Client: The target is a DUF503 domain-containing protein from Bacillota: MIVYAECEYFIPTAHSLKEKRAVLQRMLTRTKQKYNVSIAEIDHQNTWQRVRLGIVTIASSREAADRELTNALHYLASNPQWEELNIWRDYV
The starting binder is a nanobody: QLQLVESGGGLVQAGGSMRLSCAASRNSDILFMGWHRQAPGKQRELVAKIFEDIEYYADSVKGRFTISRDNTKNTVYLQMNSLKVEDTAVYYCAAGVRSVPDAYWGQGTQVTVSS

Here is the predicted structure of the unmutated complex.
Amino acid sequence: MIVYAECEYFIPTAHSLKEKRAVLQRMLTRTKQKYNVSIAEIDHQNTWQRVRLGIVTIASSREAADRELTNALHYLASNPQWEELNIWRDYV
Amino acid sequence: QLQLVESGGGLVQAGGSMRLSCAASRNSDILFMGWHRQAPGKQRELVAKIFEDIEYYADSVKGRFTISRDNTKNTVYLQMNSLKVEDTAVYYCAAGVRSVPDAYWGQGTQVTVSS
Repeated sequence: MIVYAECEYFIPTAHSLKEKRAVLQRMLTRTKQKYNVSIAEIDHQNTWQRVRLGIVTIASSREAADRELTNALHYLASNPQWEELNIWRDYV
Repeated sequence: QLQLVESGGGLVQAGGSMRLSCAASRNSDILFMGWHRQAPGKQRELVAKIFEDIEYYADSVKGRFTISRDNTKNTVYLQMNSLKVEDTAVYYCAAGVRSVPDAYWGQGTQVTVSS
């Protein structure tokens, strides 16, 4: 069972692509280490203060997949270096 | 359930210092801890937050307030220096855990800064 989400963030303190990528790379690496998910930036790669992430997981049941994805999204939202703009979820 | 127990509030003169403490009832799965405050007639605002090794401060308190965590005691501290009358508020401890999307809150402690 596969569950997918997209989420968008704003990084008010990023004043260069280098600063944005430092925040982003840390969160991508930590999320993959802590949760059974695949995650990547899917838009805004050249925008200093915007991030759009795609995140996906697979599990033996929809409930287990939903739980893992929800926990990963909660971890991402806990980062004070960025502000959540939008999240939407889709089921495959 | 996670319980948060705050201490350290009270009355202080402007220019003074105060340290708040918040002890969590257990160690496991805490993602962040932090402090919010609510002044009379105002909305609750985030003051400081610690997430992993990242510290966050509201602009109004940067350079004056310091958040720290003692992982061995599951305790977060807020050291408040150079206090101003506008820092007067009820201060709330907050924590998030890995498995629950909502934050846990303490009961709040009053901080009053007199001129």
Where do they meet?

Consultant: The nanobody covers a mostly helical patch of the target, with basic R26, R30 and K34 alongside H74, Y75, S78 and a loop carrying P80. Numbering is sequential along each chain, with no antibody scheme. Every structure and every effect on binding here is computed rather than measured.

Client: With the start as the template, the first trial is D to Y at position 53 in CDR2. The aspartate forms a salt bridge with target R26. What happens?

Consultant: Computed binding goes down sharply, and the nanobody can no longer be placed reliably. Tyrosine is neutral and much larger, so the lost charge pair is a likely cause.

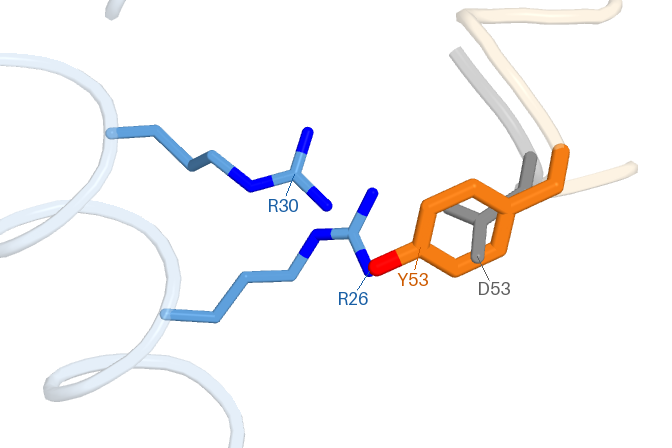
D to Y at position 53, overlaid on the template's pose, with the old side chain gray, the new one orange and target R26 and R30 blue. The close-ups each come from a single predicted structure, whose polar contacts are dashed; the text follows the consensus of the predictions, so the two can differ.

Client: What about F to L at position 32 in CDR1, where the ring rests against target S78?

Consultant: The calculation strongly disfavors it and finds no convincing complex. Leucine is still hydrophobic, which suggests that this contact needs the reach or flat face of a ring.

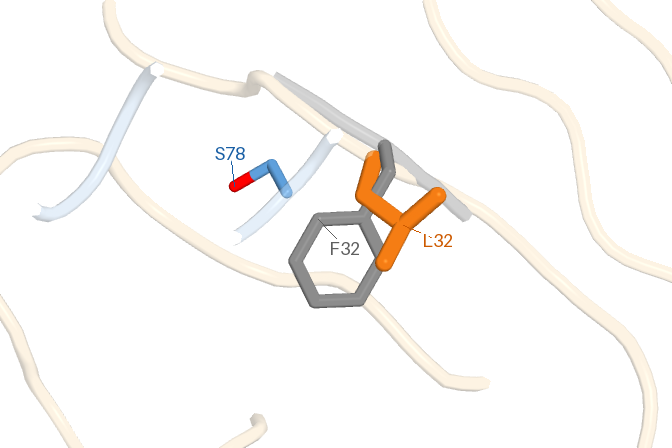
F to L at position 32, beside target S78.

Client: In CDR3, V97 hydrogen-bonds through its backbone to target H74. How does V to N at position 97 fare?

Consultant: Computed binding falls a long way, leaving the arrangement uncertain. Asparagine has the same backbone, so that contact doesn't explain the result.

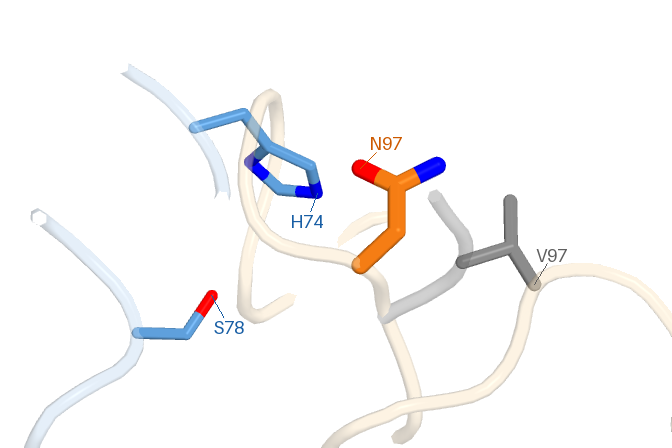
V to N at position 97, overlaid on the template's pose near target H74 and S78.

Client: And F to N at position 32, replacing the ring on target S78 with an amide?

Consultant: That is heavily disfavored by the calculation, with no dependable placement. Small, polar asparagine probably shares leucine's problem of offering too little packing surface.

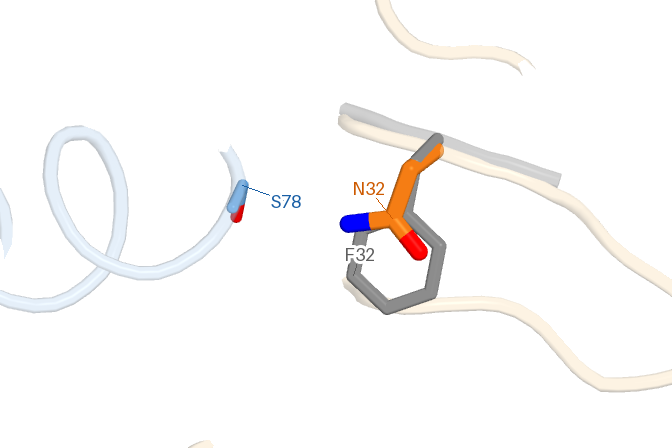
F to N at position 32, beside target S78.

Client: F51 in CDR2 nestles among target M27, Y75, S78, N79 and P80. What does F to T at position 51 do?

Consultant: Computed binding drops steeply, and the model cannot settle on a complex. The ring appears to anchor the nanobody where the target's helices meet the loop, and threonine is probably too short to fill that space.

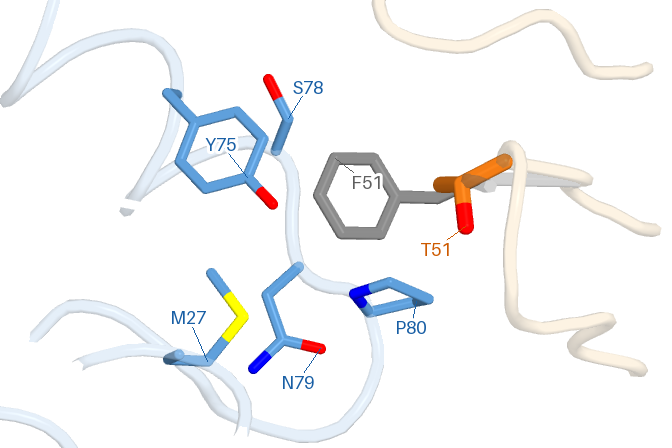
F to T at position 51, overlaid on the template's pose among target M27, Y75, S78, N79 and P80.

Client: How about F to Q at position 51, among those same neighbors?

Consultant: The calculation strongly disfavors this too, and the geometry is unreliable. Glutamine reaches farther than threonine, but a flexible polar chain seems a poor substitute for a broad nonpolar ring.

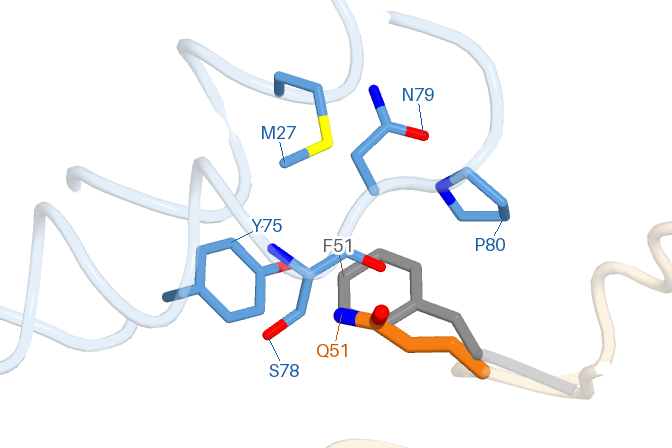
F to Q at position 51, overlaid on the template's pose among target M27, Y75, S78, N79 and P80.

Client: Next is V to Q at position 97, whose backbone bonds to target H74. What is the result?

Consultant: Computed binding is essentially unchanged, so the template keeps valine. The backbone bond survives, though binder I54 loses its contact with target P80. Why glutamine is tolerated when asparagine isn't remains unclear.

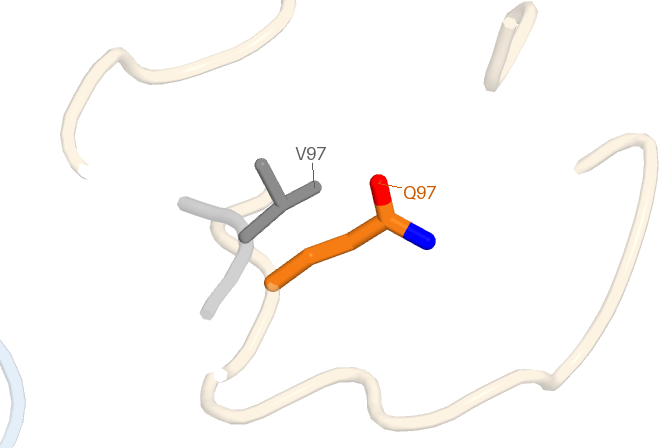
V to Q at position 97, with no target residue close enough to be drawn.

Client: L31 in CDR1 lies against target H74 and Y75. What follows from L to G at position 31?

Consultant: A large fall in computed binding, with no trustworthy complex. Glycine removes the side chain that covers those two rings and may also loosen the loop.

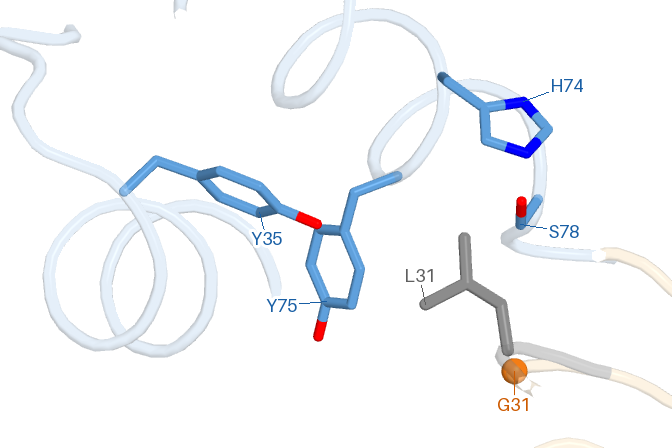
L to G at position 31, overlaid on the template's pose near target Y35, H74, Y75 and S78.

Client: E52 in CDR2 forms salt bridges with target R26 and R30, and both touches and hydrogen-bonds to target Y75. What about E to Q at position 52?

Consultant: Computed binding goes far down, and the nanobody's placement becomes doubtful. Glutamine keeps nearly the same shape and can still hydrogen-bond, which points to the negative charge as what matters beside these arginines.

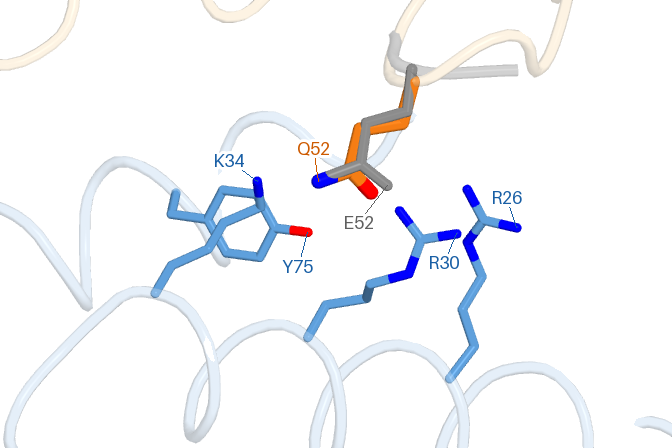
E to Q at position 52, overlaid on the template's pose near target R26, R30, K34 and Y75.

Client: And D to W at position 53, the other acid paired with target R26?

Consultant: It is disfavored by a wide margin in the calculation, which yields no credible arrangement. As with tyrosine, a bulky neutral ring apparently cannot replace the salt bridge.

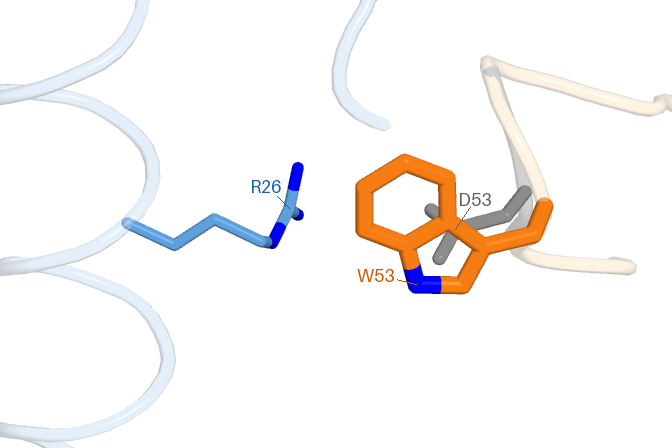
D to W at position 53, beside target R26.

Client: Returning to the leucine on target H74 and Y75, how does L to M at position 31 do?

Consultant: Computed binding holds about level, and the template stays as it is. Methionine touches the same two rings, probably because it offers similar nonpolar bulk. Elsewhere, binder R98 gains a backbone hydrogen bond to target Y35, while binder P101 gains one to target H74 and touches target T70. Binder I54 leaves target P80, and binder V97 loses its bond to target H74, so gains and losses may cancel.

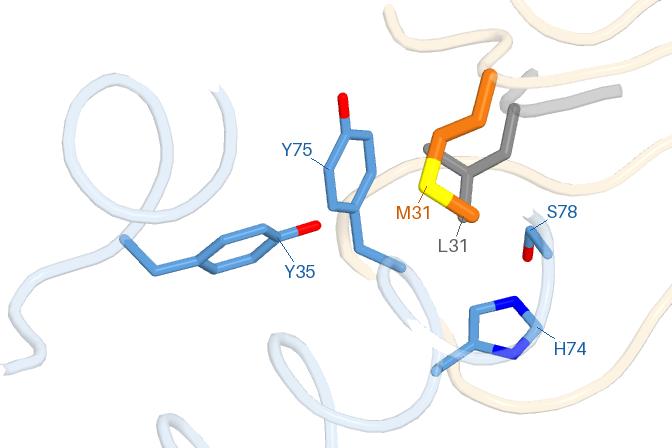
L to M at position 31, near target Y35, H74, Y75 and S78.

Client: I54 in CDR2 sits against target R26, P80 and Q81. What comes of I to W at position 54?

Consultant: Computed binding plunges, and no clear complex emerges. Tryptophan may be too large for the space beside the target's loop.

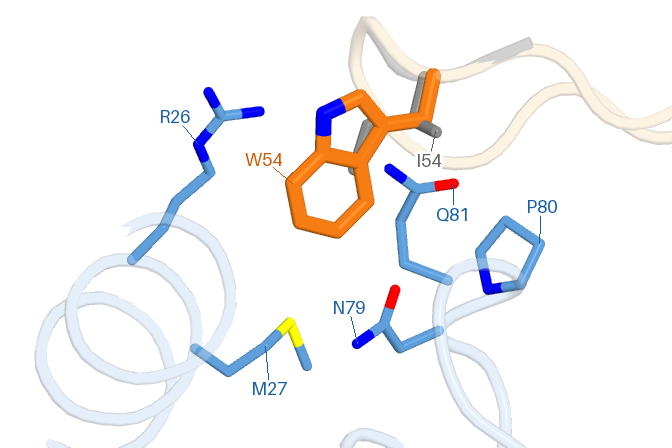
I to W at position 54, near target R26, M27, N79, P80 and Q81.

Client: What of F to N at position 51, the ring surrounded by target M27, Y75 and S78 through P80?

Consultant: The calculation disfavors it severely and leaves the docking unresolved. Threonine, glutamine and asparagine all fare alike, consistent with a need for a large hydrophobic side chain here.

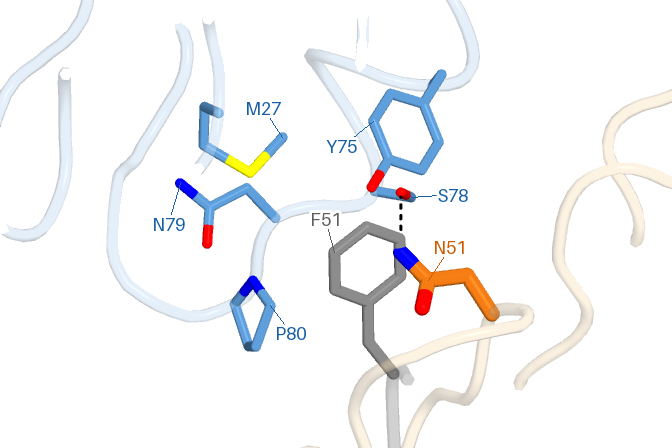
F to N at position 51, among target M27, Y75, S78, N79 and P80.

Client: Y56 in CDR2 leans on target P80. How does Y to L at position 56 compare?

Consultant: Computed binding goes down, though less drastically, and the template is still the starting design. Leucine keeps the contact with target P80. Aromatic rings stack well on proline, and a branched side chain probably matches it less closely.

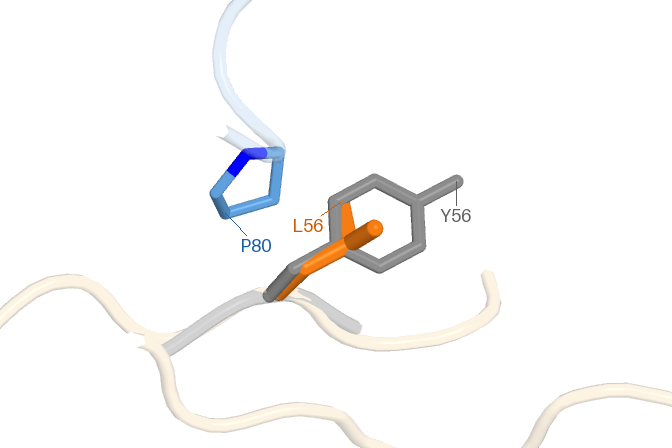
Y to L at position 56, beside target P80.

Client: R98 in CDR3 hydrogen-bonds to the backbone of target K34 and touches target Y35. What does R to T at position 98 bring?

Consultant: Computed binding goes up, and this variant becomes the template. T98 instead rests against target N71 and makes a backbone hydrogen bond to target H74. The shorter residue may seat CDR3 better on that helix, and shedding a positive charge near a basic patch could also help.

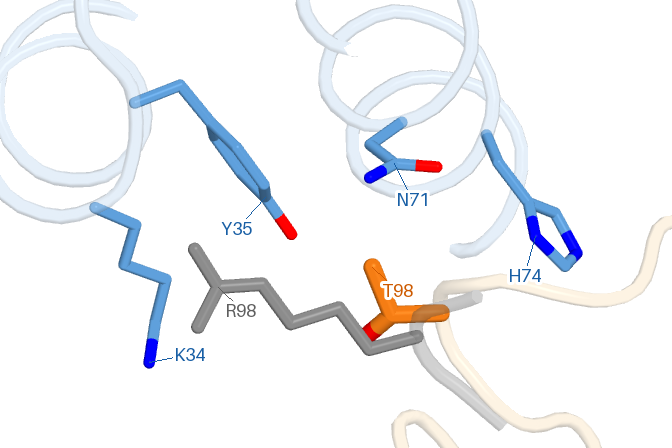
R to T at position 98, near target K34, Y35, N71 and H74.

Client: On that template comes F to W at position 32, again at the contact with target S78. What is the verdict?

Consultant: The calculation favors it, so W32 joins T98 in the template. Tryptophan still lies on target S78, and its broader ring plausibly supplies the surface that leucine and asparagine lack. Other contacts shift as well: binder E52, D53 and I54 all let go of target R26, D53 pairs with target R30, and binder P101 meets target H74. The gain may therefore extend beyond the ring itself.

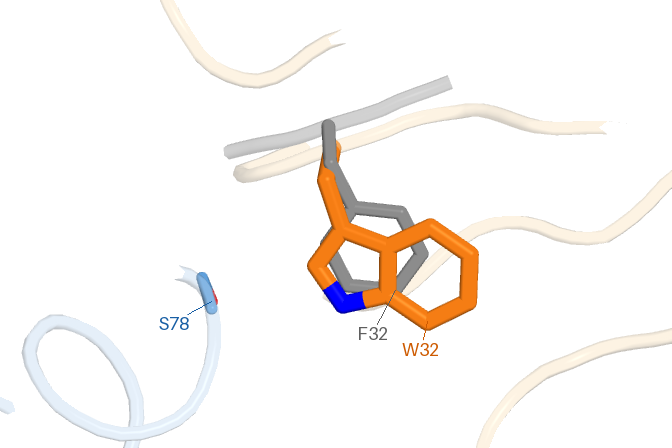
F to W at position 32, beside target S78.

Client: With P101 in CDR3 now touching target H74, what does P to T at position 101 do?

Consultant: Computed binding rises, and the mutation is carried into the template. T101 hydrogen-bonds to target H74. Threonine can donate a hydrogen bond where proline cannot, which probably suits the histidine's polar ring.

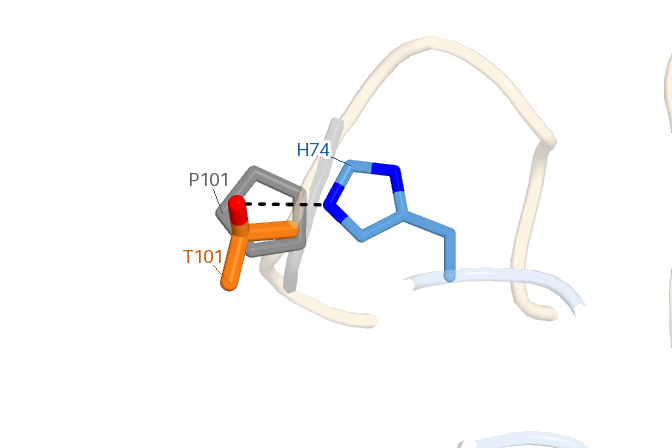
P to T at position 101, beside target H74.

Client: In this template, binder I54 contacts target P80 and Q81. What about I to R at position 54?

Consultant: Computed binding goes down greatly, with no well-defined complex, so isoleucine stays. Arginine brings positive charge near target R26 and R30, but taken with tryptophan's result, the simpler inference is that this spot prefers a compact nonpolar residue.

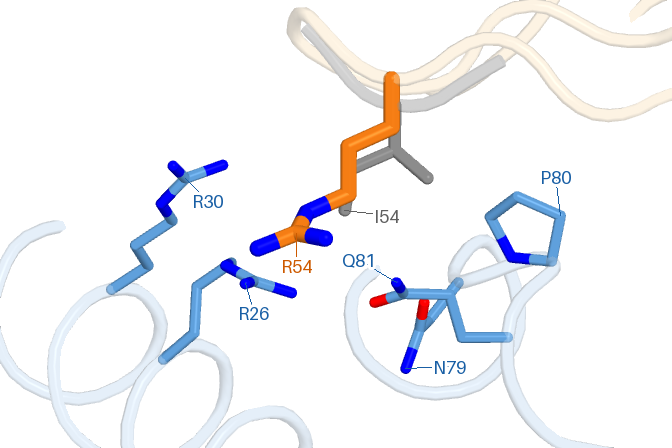
I to R at position 54, overlaid on the template's pose near target R26, R30, N79, P80 and Q81.

Client: Which design comes out best overall?

Consultant: The one combining R to T at position 98, F to W at position 32 and P to T at position 101. Its computed binding is far above the start's, and its interface is predicted with confidence.
Its sequence is: QLQLVESGGGLVQAGGSMRLSCAASRNSDILWMGWHRQAPGKQRELVAKIFEDIEYYADSVKGRFTISRDNTKNTVYLQMNSLKVEDTAVYYCAAGVTSVTDAYWGQGTQVTVSS

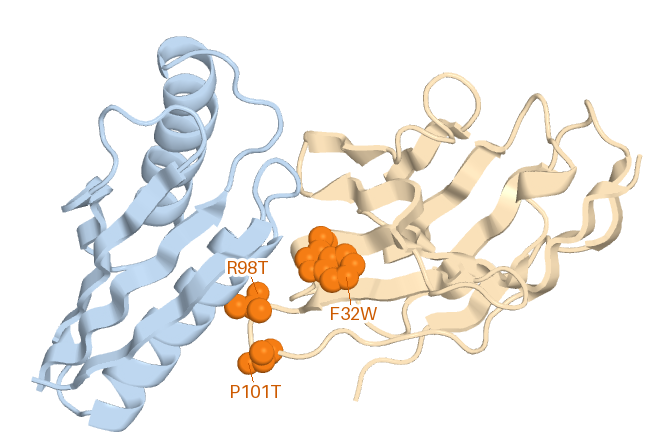
The whole final complex, with the target pale blue, the binder pale orange and the side chains that differ from the start as orange spheres.

Client: So what does this target want from a binder?

Consultant: The predictions favor a core of aromatic and nonpolar side chains. Binder F51 fills the space among target M27, Y75 and S78 through P80, binder W32 covers target S78, and binder Y56 lies on target P80. Leucine or methionine at binder position 31 suits target H74 and Y75, while isoleucine at position 54 suits the target's loop.

Around that core, they favor acids at binder positions 52 and 53, which both end up paired with target R30, with E52 also reaching target K34. Threonines at binder positions 98 and 101 provide hydrogen bonds to target H74. Binder K49 bonds to the backbone of target S78, though no trial tests it.

They argue against losing the rings at binder positions 32, 51 and 56, neutralizing either acid, or placing glycine at 31, asparagine at 97, or a large residue such as tryptophan or arginine at 54.